Mutations in a nanobody designed against IS1181 transposase

The target is IS1181 transposase from Streptococcus pneumoniae, possibly a single domain of it: MSRVRVQIMNQFHRKSHEYKAIKRYWKLIQQDSRKLSDKHFYRPTFRMHLTNKEILDKLLSYSQDLKHHYQLYQLLLFHFQNKEPEKFFELIEDNLKQVHPIFQTVFKTFLKDKENPNYSPQI

The starting nanobody, numbered sequentially rather than by an antibody scheme, is: DVQLVESGGGLVQPGGSLRLSCAASGRTFRTYTMGWFRQAPGKAREFVVAIFIPFTTPDAVSLEGRFTISRDNAKNTVYLQINSLRPEDTAVYYCASSSLVRLDDGTARGEVNYWGQGTLVTVSS

Folding the sequences together gives this model.
């Protein structure tokens, strides 16, 4: 996760709005999307009243890599929580070519370890 | 298996609008993304727009904001709204469904799991 954050943020100038917004709200990207609050609050970063879901939508619009990471992460989390290891690893295998190179290394390690009968994936 | 049926194609004048529909049926538990591709006469099939089905994201804007994808979960249907039609938009439009979480202009035809039969859109003055 921390390697992904660095790679995404390196796409932006350190003083840009996008850099600051992603940095400030990175924990929101790590949350289960099903648990996001729908309450409106004034958000000085955006100078708007936004829900957490609306903030997330703005962040995902800034970077295709971030959007892809988020989508994959949420599906992996869903299958992990529902104890669906076959679907979890199929998702990794199906998307290996399209993930950022850093994720490809992590995913190859997970695929290697899935042949271990006692494997429990760390997310 | 997933079956995809497109509808809504036809003949339209430049500047007009069309809404294409893609009804999905069958077992879809491994398809996370639906999208639209098109193929003009004598050209390769090209990506238009996609939507990631597990999220309630009604729109993805493509081609200068003229193309909008949306979905109706109750009907298991995605739509392509095409506005400000131009003669160069003339093509067969294909619905696509994929286990990939990202469909984009770099996606090979063979990486898509299911294709519809296509619906023809003709834009002529």
């Amino acid at each position: 996760m921390s390697r992904v954050r660095v790679q995404i943020m390196n796409q932006f100038h350190r003083k840009s709005h996008e850099y600051k917004a992603i940095k400030r709200y990175w924990k929101l990207i790590q949350q289960d999307s099903r648990k996001l609050s729908d309450k409106h609050f004034y958000r000085p970063t955006f100078r708007m009243h936004l829900t957490n879901k609306e903030i997330l939508d703005k962040l995902l619009s800034y970077s295709q890599d971030l959007k892809h990471h988020y989508q994959l992460y949420q599906l992996l989390l869903f299958h992990f929580q529902n104890k669906e290891p076959e679907k979890f690893f199929e998702l990794i295998e199906d998307n290996l070519k399209q993930v950022h190179p850093i994720f490809q290394t992590v995913f190859k390690t997970f695929l290697k370890d899935k042949e271990n009968p006692n494997y429990s994936p760390q997310i | 298996d997933v079956q995809l049926v497109e509808s809504g194609g036809g003949l339209v004048q430049p500047g007009g609008s069309l809404r294409l529909s893609c009804a999905a049926s069958g077992r879809t538990f491994r398809t996370y993304t639906m999208g639209w591709f098109r193929q003009a006469p004598g050209k390769a099939r090209e990506f238009v727009v996609a939507i990631f089905i597990p999220f309630t994201t009604p729109d993805a804007v493509s081609l200068e904001g003229r193309f909008t994808i949306s979905r109706d979960n109750a009907k298991n249907t995605v739509y392509l709204q095409i506005n400000s039609l131009r003669p160069e938009d003339t093509a067969v439009y294909y619905c696509a469904s994929s286990s990939l979480v990202r469909l984009d202009d770099g996606t090979a035809r063979g990486e898509v799991n299911y294709w519809g039969q296509g619906t023809l859109v003709t834009v002529s003055s």

All structures and outcomes here are computed predictions, not laboratory measurements.

The first candidate is R30K/S99N/L100F. Binder R30, in CDR1, has no stable contact. In CDR3, S99 hydrogen-bonds to target D94 and, through backbone, N95, while L100 grazes target D94, N95 and Q98. The variant's predicted affinity sinks far below that of the starting sequence, which remains the working design. No reliable binding arrangement emerges. Larger side chains may crowd the target helix, but the mutations cannot be judged separately.

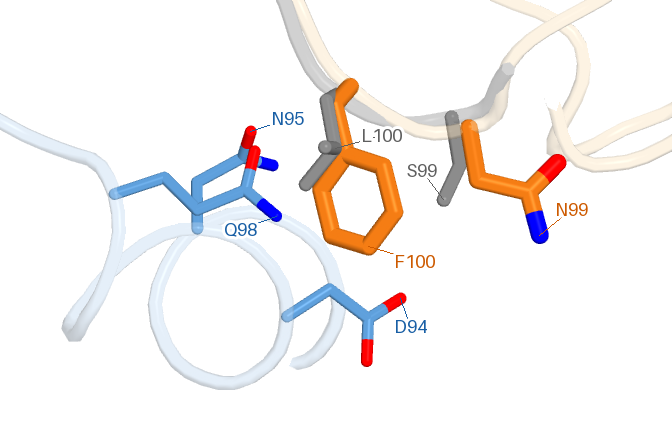
S99N and L100F beside target D94, N95 and Q98, with old side chains in gray, new ones in orange and target residues in blue. In every panel, a dashed line is a polar contact in that particular model; the text goes by what most predictions agree on, which may be fewer bonds.

P54G replaces a CDR2 proline that rests against target L75. Placed in the working design, it shifts predicted binding very unfavorably and is not kept. The model cannot place this binder with confidence. Glycine removes both a nonpolar surface and the ring that restrains the backbone, and either loss could matter.

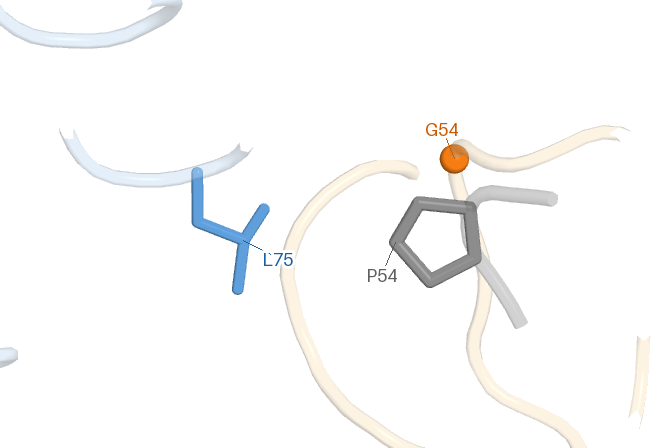
P54G beside target L75.

Next is V101T/E111Y, both in CDR3. Binder V101 packs against target H68, L72 and N95 and makes a backbone hydrogen bond to N95, whereas E111 only brushes target Q98. The pair appears in the model to impair binding severely and is discarded. Its orientation is uncertain. Threonine has valine's shape but would bring a hydroxyl into a partly nonpolar site, a plausible cost that cannot be separated from the effect of E111Y.

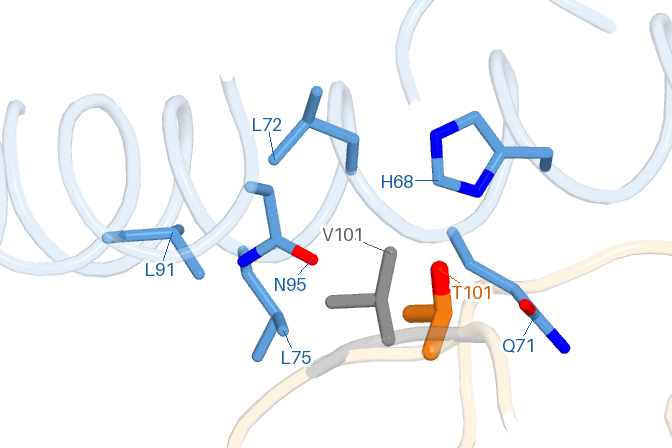
V101T overlaid on the earlier pose, among target H68, Q71, L72, L75, L91 and N95.

F55Q changes a CDR2 phenylalanine lying against target Q74. The binder is predicted to end up binding about as well as before, and the working design stays as it is. Q55 finds no lasting partner, while binder R30 now leans on target E90. The ring's contact seems dispensable in this pose, or is offset by the new one.

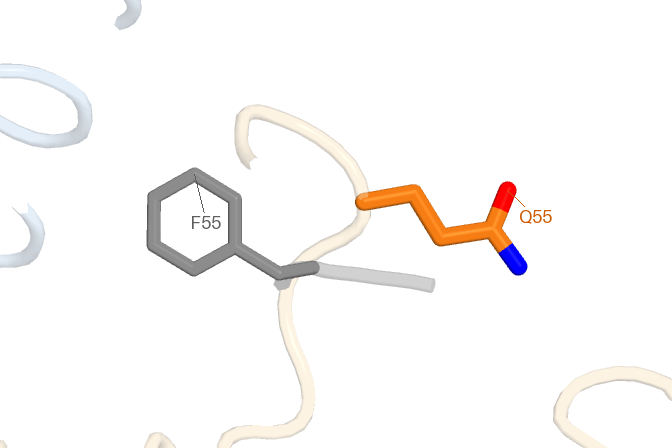
F55Q, with the old binder overlaid on the new pose and no target residue near enough to draw.

In Y32S/F55A/R102K, binder Y32 of CDR1 has no regular partner and F55 touches target Q74. R102 of CDR3 lies against target H68 and hydrogen-bonds to the backbone of Q64 and, through backbone, to Q98. The variant shows much poorer predicted binding and is dropped. No dependable complex is obtained. Lysine keeps the charge but lacks arginine's flat, hydrogen-bonding guanidinium group, although the two truncations could equally be responsible.

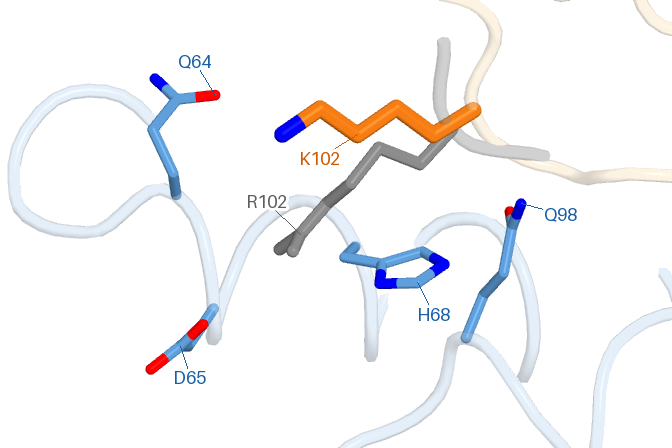
R102K near target Q64, D65, H68 and Q98.

F52L/L100R/R109L alters binder F52, which packs from CDR2 onto target Q71 and L75, the lightly engaged L100, and R109, a CDR3 residue with no persistent contact. The variant's modelled affinity falls below that of the working design, and it is set aside. Its placement is too uncertain to show which mutation does the harm.

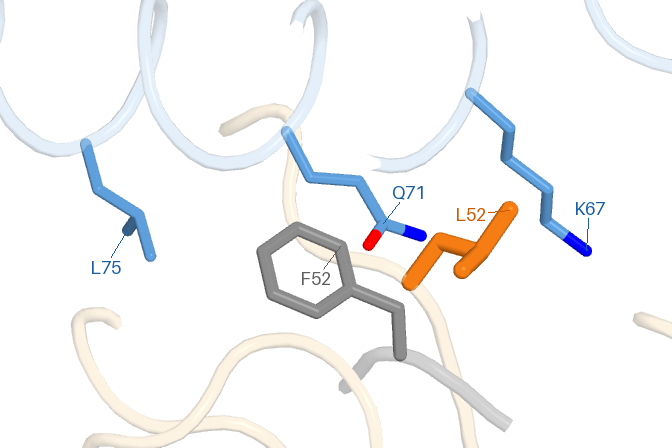
F52L near target K67, Q71 and L75.

F29S/Y32W changes two CDR1 aromatics, neither of which touches the target consistently. Together they shift predicted binding favorably, and this candidate becomes the working design. The binder repositions. W32 packs against target L75, H79, K87, E90, L91 and D94 and hydrogen-bonds to D94, and S29 makes a backbone hydrogen bond to target K87. Binder R30 gains packing on target E90 and P54 on F78, while the S99 bond to target D94 and the R102 bond to target Q64 disappear. The broad indole plausibly bridges neighboring target helices better than tyrosine, though neither mutation is tested alone.

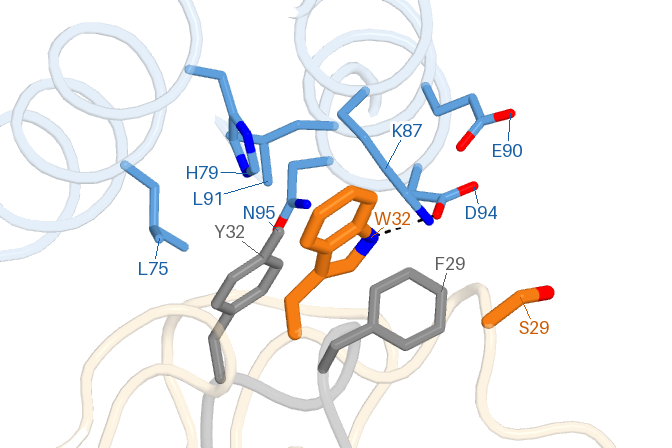
Y32W and F29S with target L75, H79, K87, E90, L91, D94 and N95.

L100G removes a binder side chain that now rests on target N95 and Q98. In the model it appears to impair binding, and leucine stays. The resulting complex is poorly defined. This position probably needs a side chain to cover the helix surface, and glycine may also loosen CDR3.

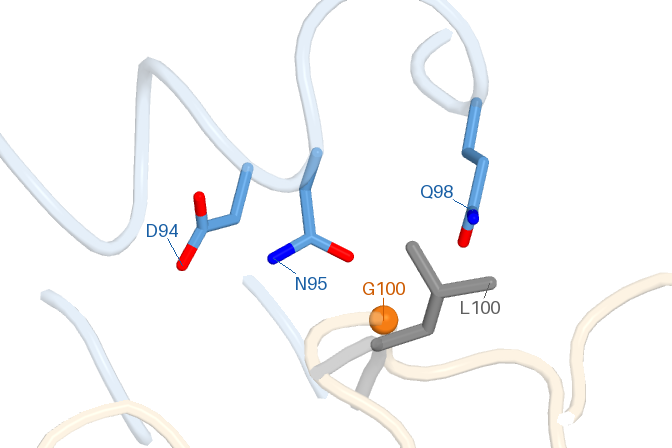
L100G beside target D94, N95 and Q98.

In R30S/R102I, binder R30 starts out packed on target E90 and salt-bridged to E90, E93 and D94, while R102 lies against target H68. The binder is expected to end up binding far worse, so both arginines stay. No trustworthy pose is found. Serine cannot balance the acidic patch, and branched isoleucine may suit the H68 surface poorly, but their shares of the loss are unknown.

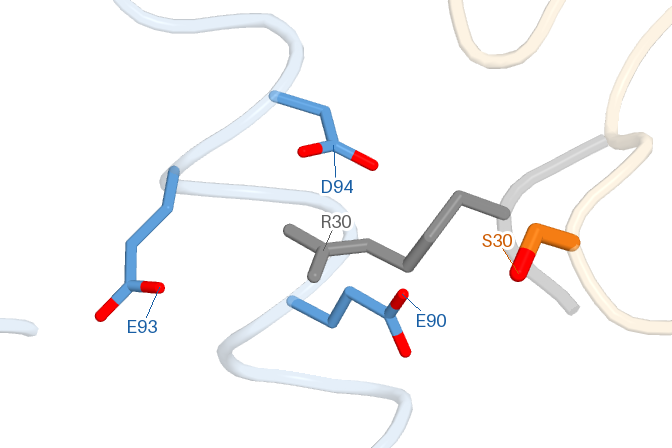
R30S facing target E90, E93 and D94.

S29I/R30G alters the same salt-bridging arginine along with binder S29, which makes the backbone bond to target K87. The variant shows much poorer computed binding and is not adopted. The model again settles on no clear arrangement. Both this candidate and the previous one remove the charge at binder position 30, which suggests that it matters, although each carries a second mutation.

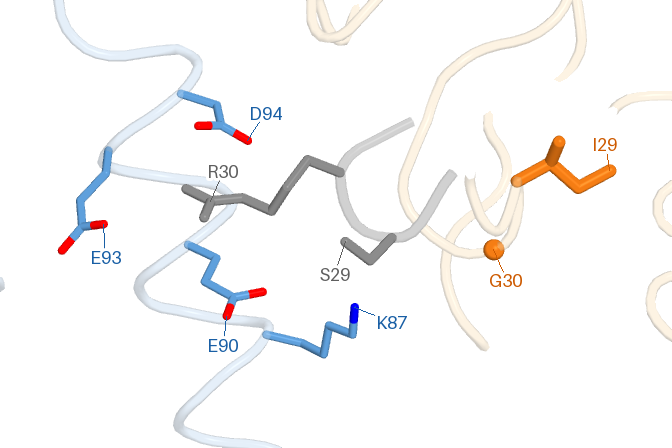
R30G and S29I overlaid on the earlier pose, with target K87, E90, E93 and D94.

L100R, now on its own, replaces the leucine lying on target N95 and Q98. The variant's predicted affinity rises above that of the working design, and the mutation is carried forward. R100 keeps the packing on target Q98 and hydrogen-bonds to the backbone of D94. Arginine seems to offer both a long stem for packing and a donor for this polar surface. The earlier loss with F52L/L100R/R109L therefore probably reflects the other mutations or the earlier background.

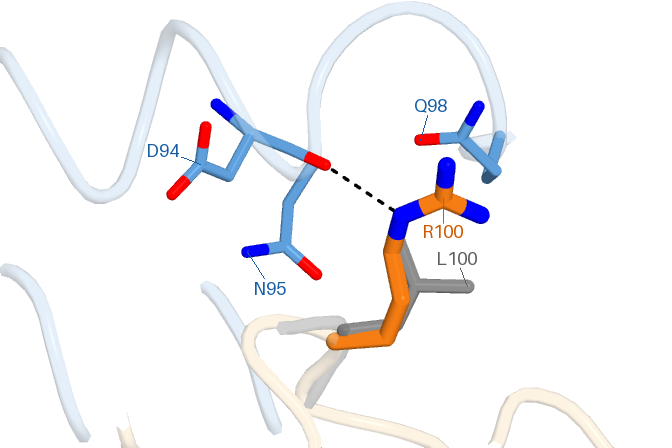
L100R beside target D94, N95 and Q98.

L103P changes a CDR3 leucine with no sustained target contact. Placed in the working design, it shifts modelled binding unfavorably and is not retained. P103 finds no partner either, and binder F55 loses its packing on target R34. Proline may alter the loop's shape and so affect the interface indirectly.

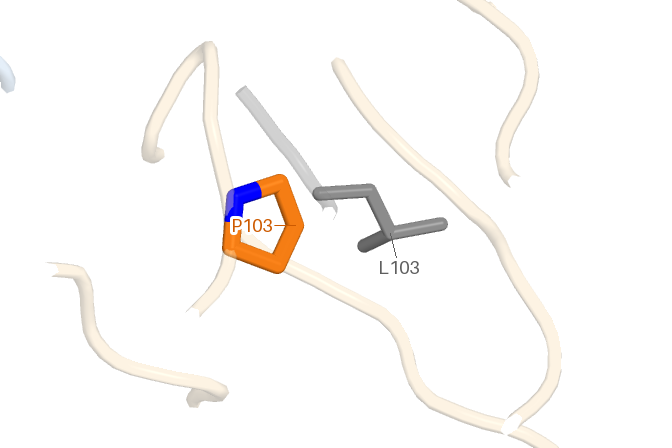
L103P, with no target residue near enough to draw.

F52L/L103P/T107I combines that mutation with changes to binder F52, still on target Q71 and L75, and T107, which has no regular contact from its place in CDR3. The combination appears in the model to enhance binding and becomes the working design. P103 now packs on target Q64 and H68 and makes a backbone hydrogen bond to K67. L52 keeps only target Q71, and I107 has no stable partner. Binder S99 regains its bond to target D94, and V101 adds a backbone bond to target H68 and packing on N95. The S29 bond to target K87 is lost, as is the packing of W32 on target D94 and P54 on L75. Since L103P alone was unfavorable, the mutations probably act together to reseat CDR3, and none can take sole credit.

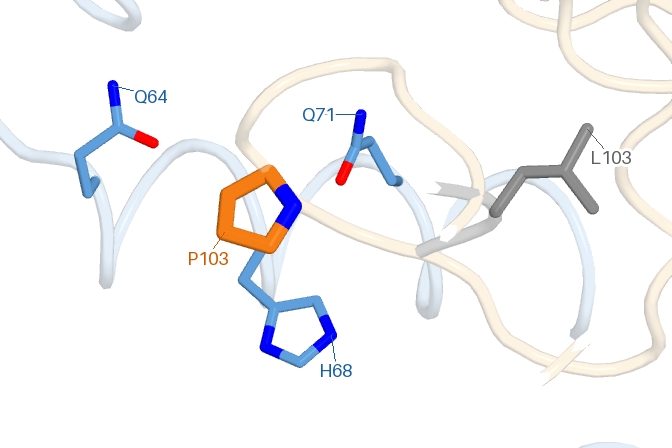
L103P near target Q64, H68 and Q71, with the old binder overlaid on the new pose.

R100L restores leucine where the binder's arginine now only packs on target Q98. The binder is predicted to end up binding much worse, and arginine stays. L100 still touches Q98, but hydrogen bonds from binder S99, R102 and P103 to target D94, Q71 and K67, respectively, are lost. New contacts from binder W32, V101 and R102 to target D94, L75 and Q98 evidently do not compensate. Arginine may help hold the loop in register, or its charge may suit the nearby acidic patch.

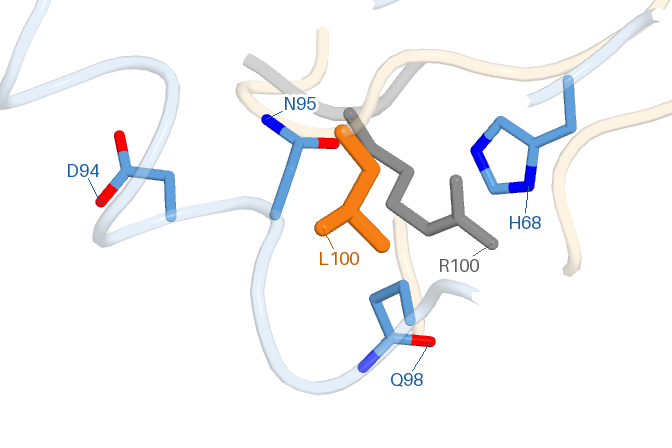
R100L near target H68, D94, N95 and Q98.

V101Y enlarges the binder valine that packs against target Q71, L72 and N95 and makes backbone hydrogen bonds to H68 and N95. The variant shows far poorer predicted binding and is discarded. It cannot be positioned reliably. Tyrosine is probably too bulky for this niche between helices, and with the earlier threonine candidate it suggests a preference for a small nonpolar side chain.

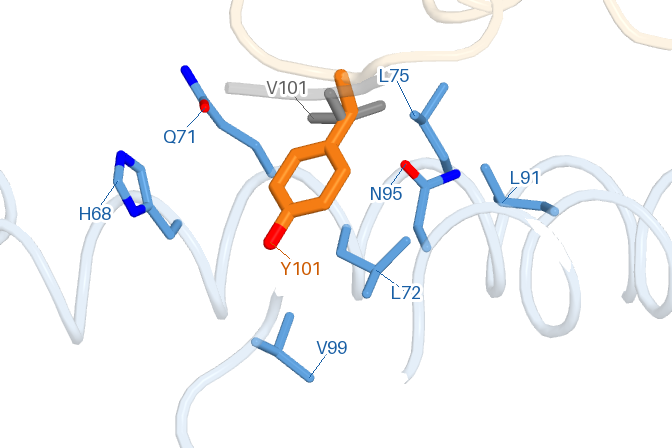
V101Y among target H68, Q71, L72, L75, L91, N95 and V99.

In S99G/P103E, binder S99 initially packs on and hydrogen-bonds to target D94, with a backbone bond to N95. P103 rests on target Q64 and H68, with a backbone bond to K67. The variant's computed affinity sinks far below that of the working design, and it is dropped. G99 keeps only the bond to target N95, and E103 trades the proline's contacts for a hydrogen bond to target Q71. Binder V101 and R102 lose their hold on Q71. CDR1 gains polar contacts with target K87 and E90, though R30 loses its salt bridge to E93. Both mutations add flexibility, which may unsettle CDR3.

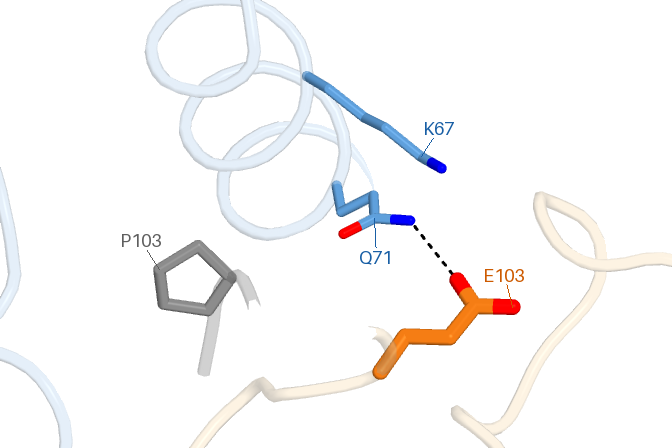
P103E near target K67 and Q71, with the old binder overlaid on the new pose.

T56I/D105W changes binder T56, which packs from CDR2 on target Q74 and L75, and D105 of CDR3, which forms a salt bridge with target K67 and a hydrogen bond to Q71. The pair shifts predicted binding very unfavorably and is not kept. I56 touches only target Q74, and W105 merely packs on Q71. Binder R30, R100 and P103 gain polar contacts, but S99 and R102 lose bonds to target D94 and Q71, and W32 leaves target K87. Giving up a matched charge for a bulky ring is a likely cost, although T56I may contribute.

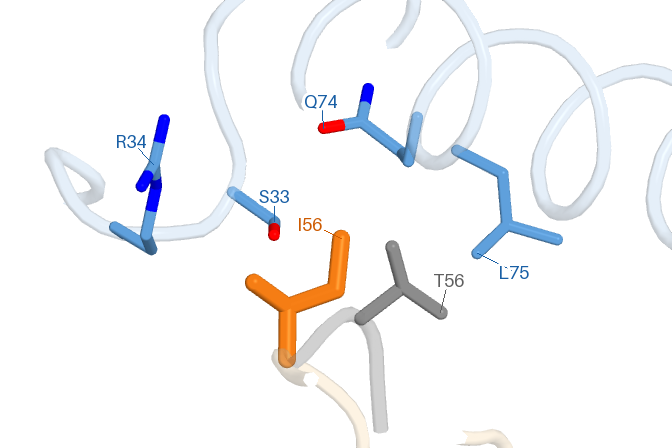
T56I near target S33, R34, Q74 and L75.

T28D/W32L/P103F alters binder T28, which skims target K87 from CDR1; W32, which packs on target L75, K87, E90 and L91 and hydrogen-bonds to H79; and P103, seated at target Q64, K67 and H68. In the model the combination appears to impair binding severely, and the working design is unchanged. No well-defined complex results. Leucine lacks the indole's breadth and hydrogen-bond donor, and phenylalanine lacks proline's backbone constraint. The new aspartate could also be repelled by the target's acidic patch, so the cause remains unresolved.

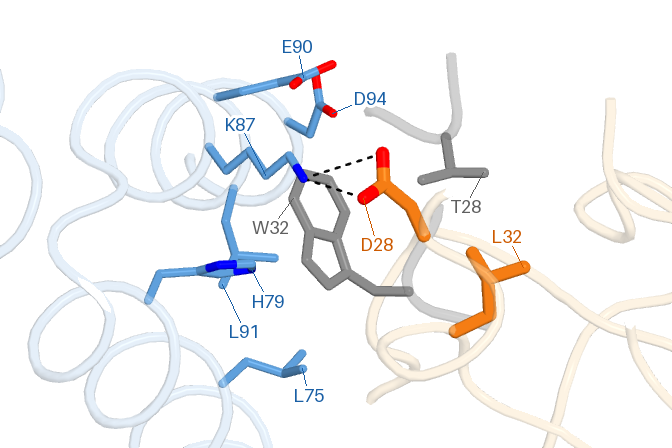
W32L and T28D with target L75, H79, K87, E90, L91 and D94.

The best design overall carries F29S/Y32W/F52L/L100R/L103P/T107I, has a confidently modelled interface and is predicted to bind far better than the starting nanobody: DVQLVESGGGLVQPGGSLRLSCAASGRTSRTWTMGWFRQAPGKAREFVVAILIPFTTPDAVSLEGRFTISRDNAKNTVYLQINSLRPEDTAVYYCASSSRVRPDDGIARGEVNYWGQGTLVTVSS

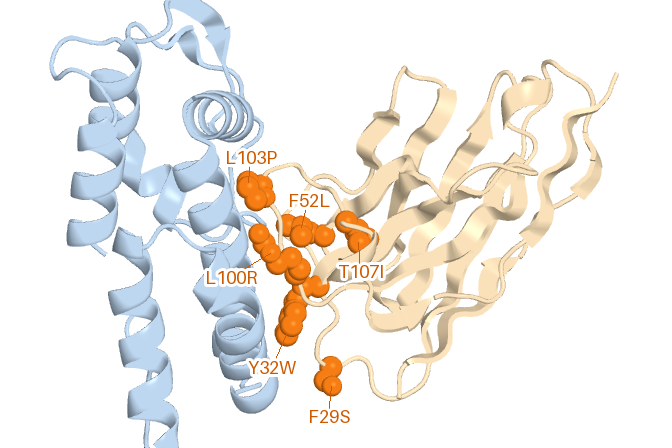
The final complex, with the target in pale blue, the binder in pale orange and side chains that differ from the start as orange spheres.

The predictions favor a binder that spans the target helices carrying Q64 to H79 and K87 to Q98. In CDR1, they favor tryptophan at position 32 against target L75, H79 and L91, and positive charge facing target E90, E93 and D94, supplied by binder R27 and R30. In CDR2, they favor proline at 54, which ends up against target F78, while position 55 tolerated glutamine in the starting pose.

In CDR3, the favored pattern is serine at 99 to bond with target D94, arginine at 100 over target Q98, a compact nonpolar valine at 101 beside target L72, and aspartate at 105 opposite target K67. Backbone hydrogen bonds along binder residues 99 to 103 also carry the interface, and proline at 103 is favored only together with F52L/T107I. Single mutations argue most directly against glycine at binder positions 54 and 100, a return to leucine at 100, and a large aromatic at 101. Combined mutations suggest, less certainly, avoiding a smaller side chain at 32 or the loss of charge at 30, 102 or 105.